The target is a DUF6884 domain-containing protein from Actinomycetes.

Target sequence: MTPISRLEPEQGLIIVSCSREKLVTTASVPALELYQGALTPRLRDHLSPEHRARLRILSGAHGLLHPDDLVGTYERKLRTLGEAQALQVRVSERLTIDLRDEGLRHVLVVLEPLYLAAVESLFDHAPPLTLTLLPNPVDWTGTSTVLSGWGWL

Starting minibinder sequence: NTGYNGKYILTVAFEPLVDQLYRYRTPESEQRVRDVIATLEEAIRRADSRKIIRAIIAASDLLEELKAEAAQ

In silico complex, binder last:
Amino acid sequence: MTPISRLEPEQGLIIVSCSREKLVTTASVPALELYQGALTPRLRDHLSPEHRARLRILSGAHGLLHPDDLVGTYERKLRTLGEAQALQVRVSERLTIDLRDEGLRHVLVVLEPLYLAAVESLFDHAPPLTLTLLPNPVDWTGTSTVLSGWGWL
Amino acid sequence: NTGYNGKYILTVAFEPLVDQLYRYRTPESEQRVRDVIATLEEAIRRADSRKIIRAIIAASDLLEELKAEAAQ
């Protein structure tokens, strides 16, 4: 994808995984501030506020997190397809709100493969979306390439 | 790796996964590697979401198995 024009914020959505690396805290903090892995801090630091608002963080323990959702450090790694499908119910409830936005055109998904089962509703969206799937959850190169194509980096 | 079946426009960056499967394949796993890739490509062509997800998971599981064998 090599668009000449910049995507408006409502036209894109970015779904990434949480990370094991986290801010050292006993308090609940905004999700965008909690995760200190390879991808989330780079997205936080390089995206404008309006584009950061389009970020969603998928957590095995907490479901689909918006950047400002307050979360603690407890986490649960999904290990089976059944666990990911169970999580999908919670995830689809929140994701449905995003998917009702008639301006949405592009979704970038940067998740390890098992977690894709938790976002299955993306595949059933009508009208059709452009879905870009990057199966390495720490792929900054792929992520930054796609987001540059959107005009967000 | 763009799939279209009249329902969806799907761009899937699977070349890294496919390249790694071929990199780590052995004579014993050659057919399994070809089969998971063929299954994934067919699921993408049909825009069958459940099959796409399952095929990606199966390919990733096979890759982890092959990596573990190579590291022993």
């Amino acid at each position: 994808m090599t668009p000449i024009s910049r995507l408006e914020p409502e036209q894109g959505l970015i779904i990434v995984s949480c990370s094991r690396e986290k801010l050292v805290t006993t308090a609940s903090v905004p999700a965008l501030e909690l995760y200190q892995g390879a991808l989330t801090p780079r997205l936080r630091d390089h995206l404008s506020p309006e584009h950061r608002a389009r970020l969603r963080i998928l957590s095995g323990a907490h479901g689909l997190l918006h950047p400002d959702d307050l979360v603690g450090t407890y986490e649960r790694k999904l290990r089976t397809l059944g666990e990911a499908q169970a999580l999908q119910v919670r995830v689809s409830e929140r994701l449905t709100i995003d998917l009702r936005d008639e301006g949405l055109r592009h979704v970038l998904v940067v998740l390890e493969p098992l977690y894709l089962a938790a976002v299955e509703s993306l595949f059933d969206h009508a009208p059709p979306l452009t879905l870009t799937l990057l199966p390495n959850p720490v792929d900054w190169t792929g992520t930054s390439t796609v987001l540059s194509g959107w005009g967000w980096l | 790796n763009t799939g279209y079946n009249g329902k969806y426009i799907l761009t899937v960056a699977f070349e890294p996964l496919v390249d790694q499967l071929y990199r780590y394949r052995t004579p014993e796993s050659e057919q399994r590697v070809r089969d998971v890739i063929a299954t994934l490509e067919e699921a993408i062509r049909r825009a069958d979401s459940r099959k796409i997800i399952r095929a990606i998971i199966a390919a990733s599981d096979l890759l982890e198995e092959l990596k573990a064998e190579a590291a022993q």

All structures and binding changes here come from a computational model assessing predicted interfaces, and none is measured.

Does replacing R with Q at position 54 and I with F at position 57 strengthen the binder's predicted hold on the target?

Result: No, predicted binding gets far weaker. In the binder's third helix, R54 originally rests against target L81, and I57 against target P113 and L114. The mutant cannot be placed reliably on the target, so there are no new contacts to read, and neither replacement can be blamed alone. The starting design remains the parent, the running best on which each mutant is built.

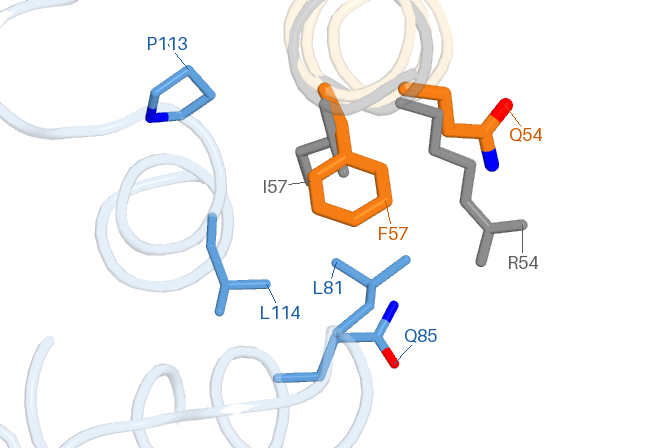
R to Q at position 54 and I to F at position 57, with old side chains gray, new ones orange, and target L81, Q85, P113 and L114 blue. Here and below, any dashes link polar atoms that lie close in one sampled model; the description keeps to bonds found in a majority of the models.

Is predicted binding preserved, improved, or reduced following I to T at position 9?

Result: Preserved. On the binder's second strand, I9 only grazes target L129, T130 and L131, while T9 forms backbone hydrogen bonds with L129 and L131. Such bonds need no particular side chain, and both residues suit a strand, which may explain the tie. The parent keeps I9.

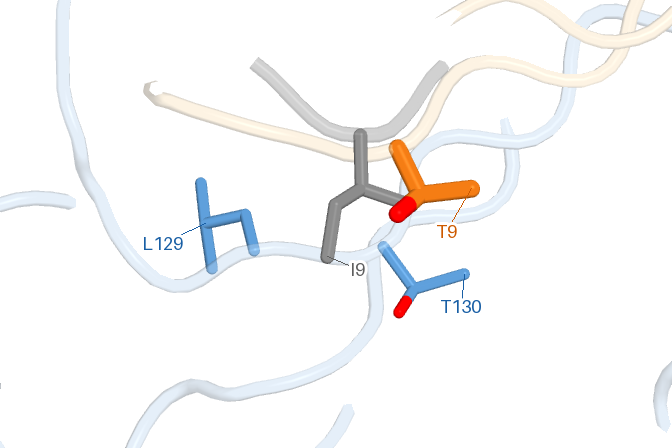
I to T at position 9, beside target L129 and T130.

Evaluate I to W at position 56: is the modelled binder better, worse, or equivalent?

Result: A better binder, as modelled. From the third helix, I56 touches target P113 and L116. W56 keeps both and also reaches target L133 and P135, so its broad ring probably helps by covering more of this nonpolar patch. This mutant becomes the parent.

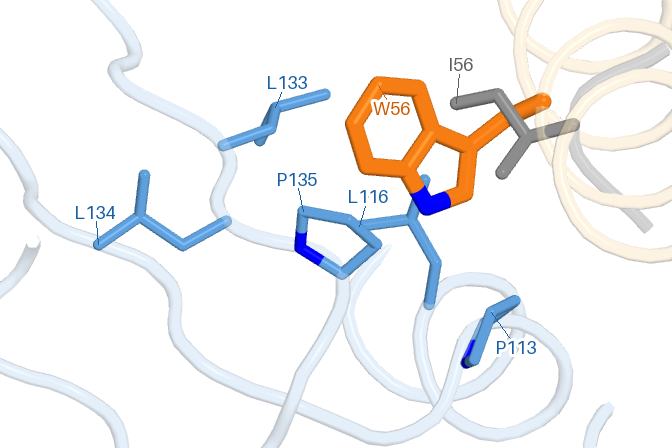
I to W at position 56, with target P113, L116, L133 and P135.

Does L to Y at position 17 strengthen predicted binding?

Result: No, binding is predicted to weaken. L17, in the binder's first helix, lies against target P135, and Y17 adds target P113. Elsewhere, contacts rearrange, and binder A13 loses its backbone hydrogen bond to target L131 and its contact with T132. Accommodating the larger ring may disturb the neighbouring strand pairing. L17 stays.

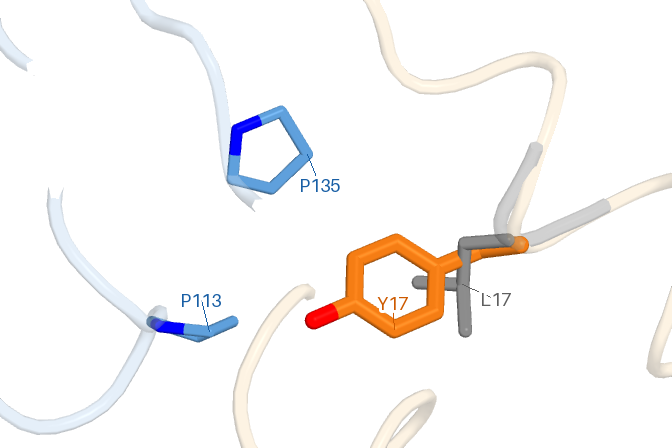
L to Y at position 17 near target P113 and P135, with the old binder laid onto the new pose.

Is modelled binding preserved, improved, or reduced following T to L at position 11 and P to W at position 16?

Result: Reduced, by a large predicted margin. The binder's strand residue T11 touches target T130 and pairs with the backbone of L131, whereas L11 makes no lasting contact. In the first helix, position 16 trades target L134 for P135, and the whole binder shifts. Loosened strand pairing is a plausible cause, though either replacement could be responsible. Both are dropped.

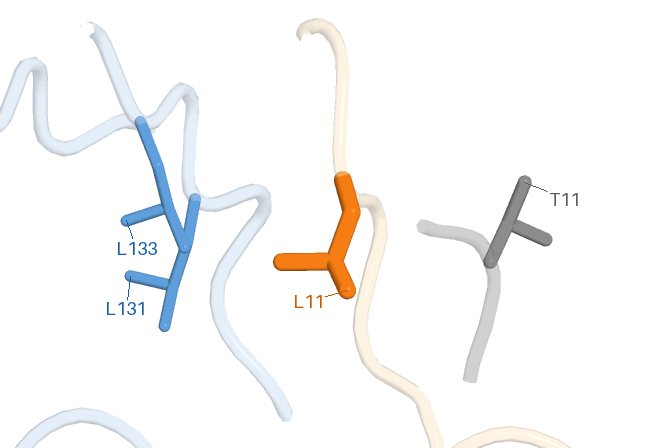
T to L at position 11 near target L131 and L133, with the old binder overlaid on the new pose.

Evaluate S to R at position 49 with I to Y at position 53: a better, worse, or equivalent predicted binder?

Result: A far worse binder in the prediction. Both sites are on the third helix. R49 turns a hydrogen bond with target E120 into a salt bridge. However, I53 nestles among target L116, A117, E120 and F123, while Y53 only brushes L81 and P113 in a shifted pose. Losing that packing may outweigh the new charge pair, but the replacements are not tested separately. The parent stands.

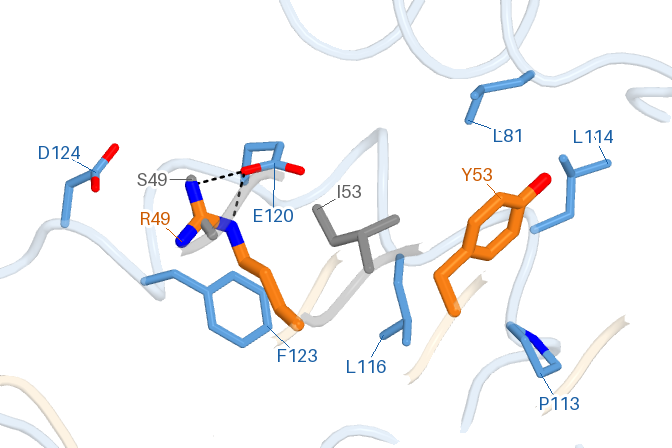
S to R at position 49 and I to Y at position 53, with target L81, P113, L116, E120 and F123.

Does S to G at position 49, together with W to L at position 56, strengthen the binder's modelled grip?

Result: Yes, it greatly strengthens predicted binding. Binder S49 hydrogen bonds to target E120 and leans on F123, while G49 just skims F123. L56 keeps the tryptophan's contacts with target P113 and P135 but gives up L116 and L133. The binder shifts, bringing its K7 to the backbone of target F123 and its Y8 against target F123 and L129. Smaller residues on the third helix may let it settle more comfortably, though the credit belongs to the pair. Both enter the parent.

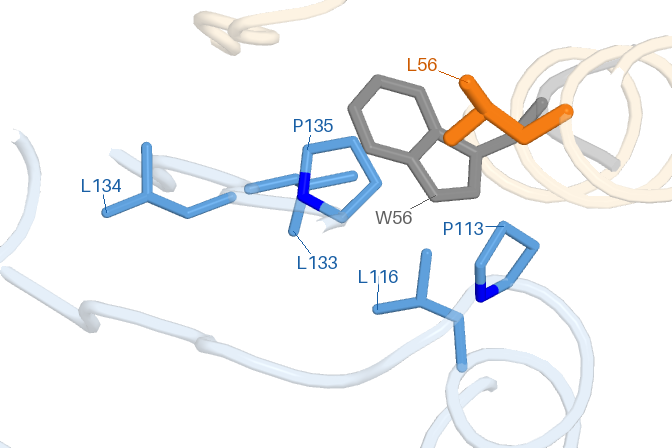
W to L at position 56, with target P113, L116, L133 and P135.

Is predicted binding preserved, improved, or reduced following K to R at position 7?

Result: Preserved. In a binder loop, K7 hydrogen bonds to the backbone of target F123, and R7 bonds to that of H125 instead. Both side chains are long and positive, and one bond seems to stand in for the other. The parent keeps K7.

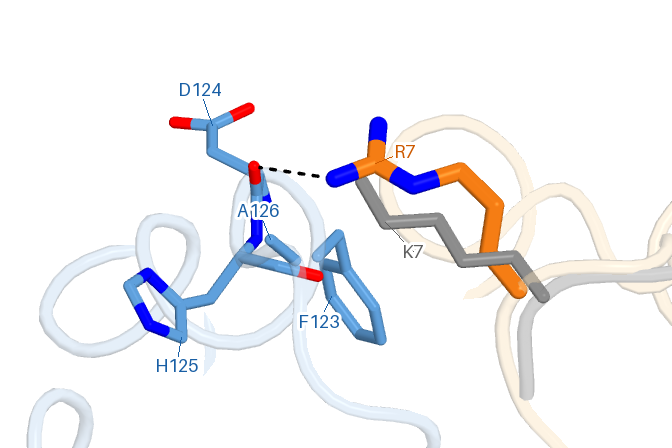
K to R at position 7, beside target F123, D124, H125 and A126.

Evaluate L to V at position 56: is the predicted binder better, worse, or equivalent?

Result: A worse binder, as computed. L56 spans target P113 and P135, but V56 reaches only P113, and binder Y8 loses target L129. Valine is shorter and less at home in a helix, and either trait could contribute. L56 stays.

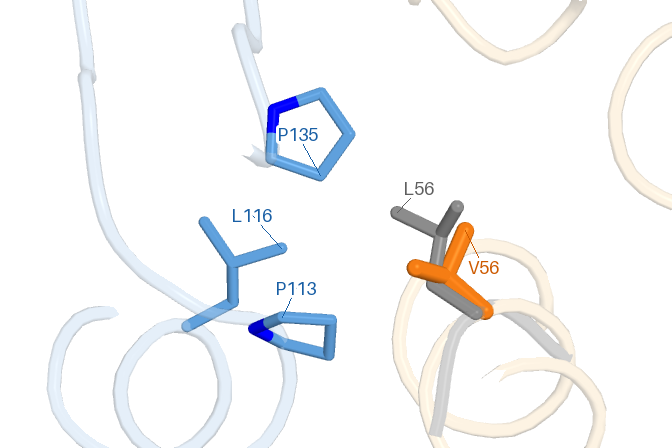
L to V at position 56, with target P113, L116 and P135.

Does L to I at position 10 strengthen the predicted hold on the target?

Result: Yes, it strengthens modelled binding. Both versions of this binder strand residue sit against target F123, L131 and L133, and the binder even loses contacts from Y8 and T11, so contacts do not explain the gain. Isoleucine branches close to the backbone, a shape that generally favors strands and may help here. I10 joins the parent.

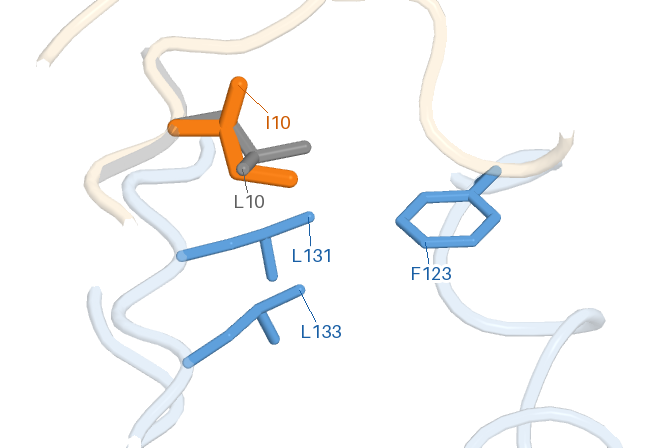
L to I at position 10, among target F123, L131 and L133.

Is computed binding preserved, improved, or reduced following A to V at position 13 and I to V at position 57?

Result: Reduced. In the binder's loop, V13 keeps alanine's backbone bond to target L133 and adds contact with L134. On the third helix, I57 touches target P113 and L114, but V57 reaches only P113. The lost nonpolar contact may be the cost, although the effect of V13 cannot be separated from it. Neither is kept.

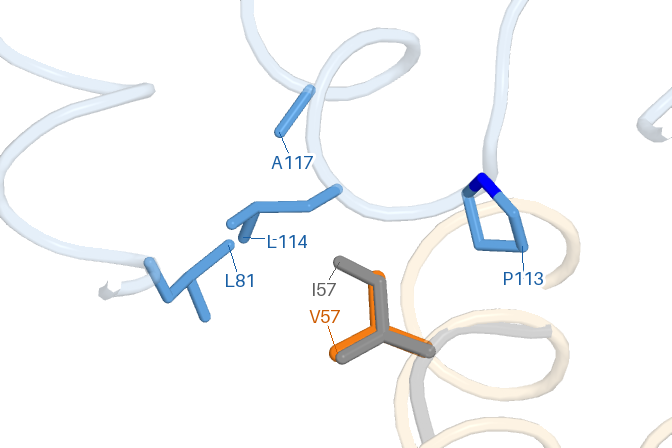
I to V at position 57, with target L81, P113, L114 and A117.

Evaluate Y to M at position 8: a better, worse, or equivalent binder in the model?

Result: Equivalent. The binder's loop residue Y8 lies against target F123 and L131, while M8 meets F123, H125 and L129. A flexible nonpolar chain apparently serves about as well as the aromatic ring. The parent retains Y8.

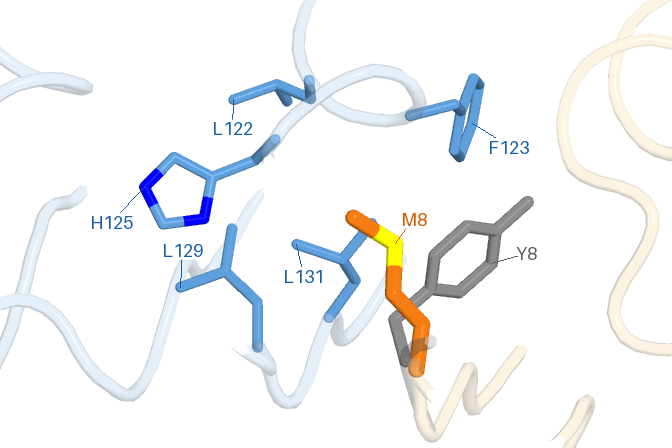
Y to M at position 8, with target F123, H125, L129 and L131.

Does L to Y at position 56 strengthen predicted binding?

Result: No, binding is expected to be far weaker. Y56 touches target P113 and P135 just as L56 does, so the contacts leave the drop unexplained. Size alone is an unconvincing reason, since tryptophan helps in an earlier parent. The polar hydroxyl or the ring's fit in this pose might matter. The parent keeps L56.

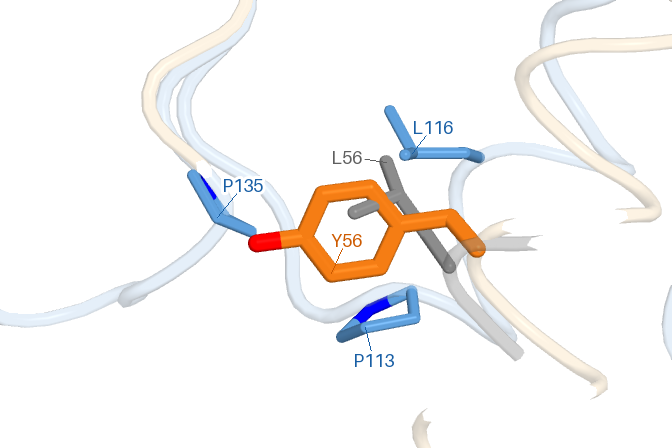
L to Y at position 56, beside target P113, L116 and P135.

Is modelled binding preserved, improved, or reduced following I to E at position 9 and I to V at position 10?

Result: Preserved. E9 retains the backbone bonds to target L129 and L131 but loses contact with T130. V10 still meets target L131 and L133 but no longer F123. With its pairing intact, the binder's strand seems to tolerate somewhat less packing. The parent is unchanged.

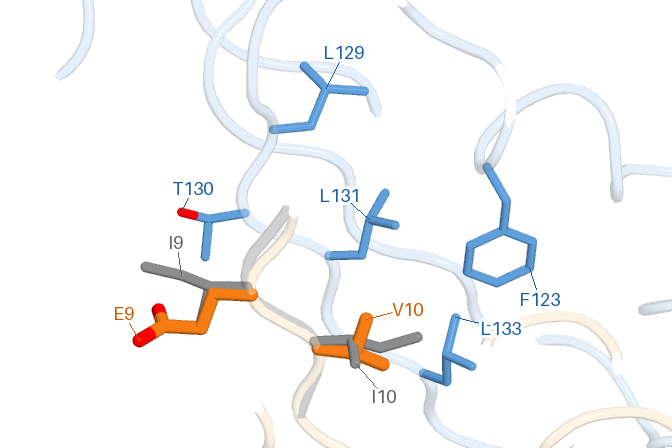
I to E at position 9 and I to V at position 10, with target F123, L129, T130, L131 and L133.

Evaluate K to R at position 7 with P to E at position 27: is the predicted binder better, worse, or equivalent?

Result: Equivalent. In this parent, K7 only brushes the target. R7 hydrogen bonds to the backbone of target F123, D124 and H125, and its own backbone pairs with target L129. These bonds may gain little because water competes for exposed polar groups. Position 27, in the binder's second helix, has no stable target contact either way. Neither replacement is carried forward.

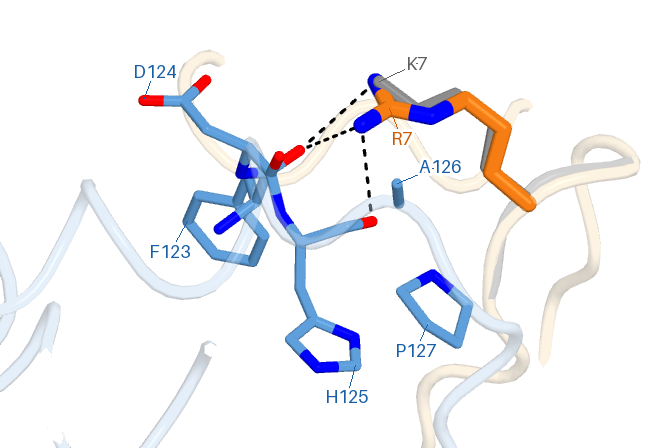
K to R at position 7, alongside target F123, D124, H125, A126 and P127.

Does I to Y at position 10 strengthen the binder's computed hold?

Result: No, predicted binding gets much weaker. I10 fits among target F123, L131 and L133. Y10 loses L133, and binder Y8 comes away from target L131. This site accepts leucine, isoleucine and valine, so tyrosine is probably too bulky or too polar for it. I10 stays.

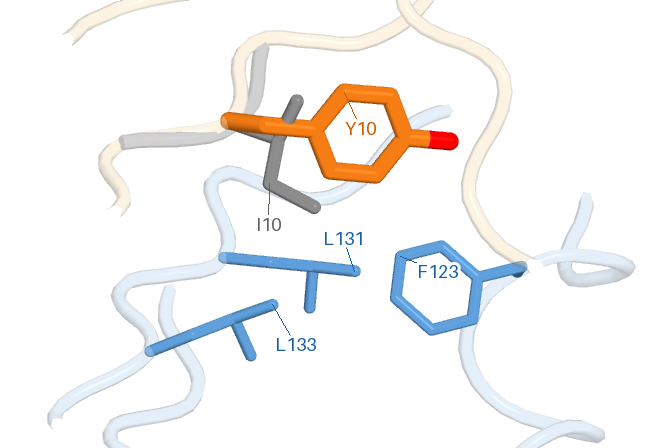
I to Y at position 10, among target F123, L131 and L133.

Is predicted binding preserved, improved, or reduced following L to P at position 56?

Result: Reduced, and sharply so in the model. P56 keeps leucine's contact with target P113 but loses P135. Binder I10 also loses target L133, and binder R50 loses its salt bridge to target E120. Proline lacks the backbone hydrogen that a helix relies on, so it likely distorts the third helix and unsettles nearby contacts. The parent stands.

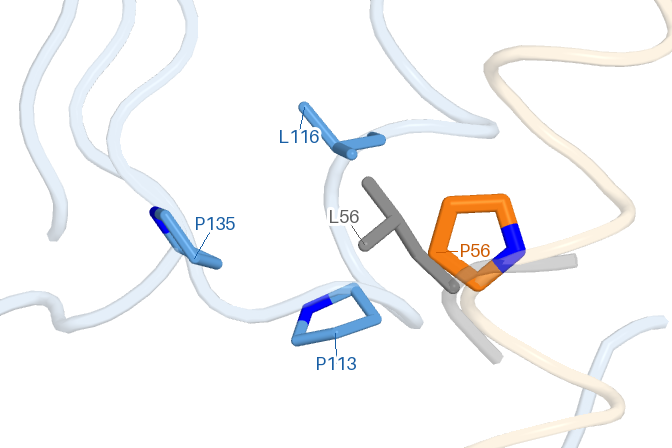
L to P at position 56, with target P113, L116 and P135.

The best design overall carries L to I at position 10, S to G at position 49 and I to L at position 56. Its interface is modelled with confidence, and it is predicted to bind far better than the start.

Final sequence: NTGYNGKYIITVAFEPLVDQLYRYRTPESEQRVRDVIATLEEAIRRADGRKIIRALIAASDLLEELKAEAAQ

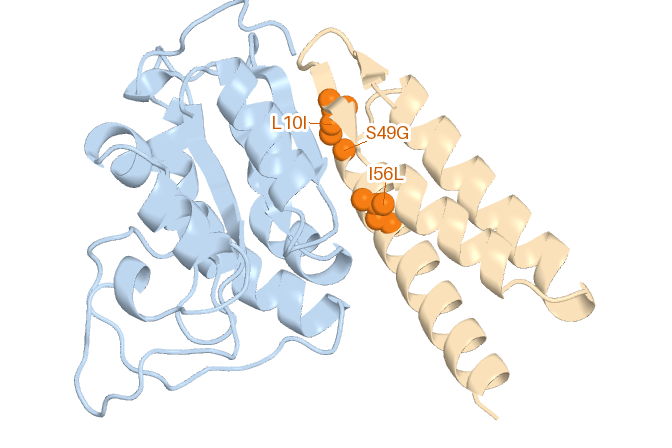
The final complex, with the target pale blue, the binder pale orange, and side chains that differ from the start as orange spheres.

So what does this target want? The predictions favor a binder strand whose backbone pairs with target L129, L131 and L133 through positions 9, 11 and the adjoining 13. Position 9 tolerates polar side chains, while position 10 needs a branched aliphatic one against target F123, L131 and L133, with isoleucine preferred to leucine. Binder V12 and either tyrosine or methionine at position 8 extend that packing. Extra hydrogen bonds from position 7 bring no clear benefit.

On the third helix, the predictions favor nonpolar I53, L56 and I57 over the target surface formed by P113, L114, L116, A117, F123 and P135, with L56 accompanied by glycine at position 49. Alongside them, binder R50 forms salt bridges with target E120 and D124, and binder R54 with target E120.

The predictions argue against tyrosine at positions 10, 17 or 56, and against valine or proline at 56. Aromatic residues at 16, 53 or 57, leucine at 11 and valine at 57 also deserve caution, though each appears only alongside another replacement.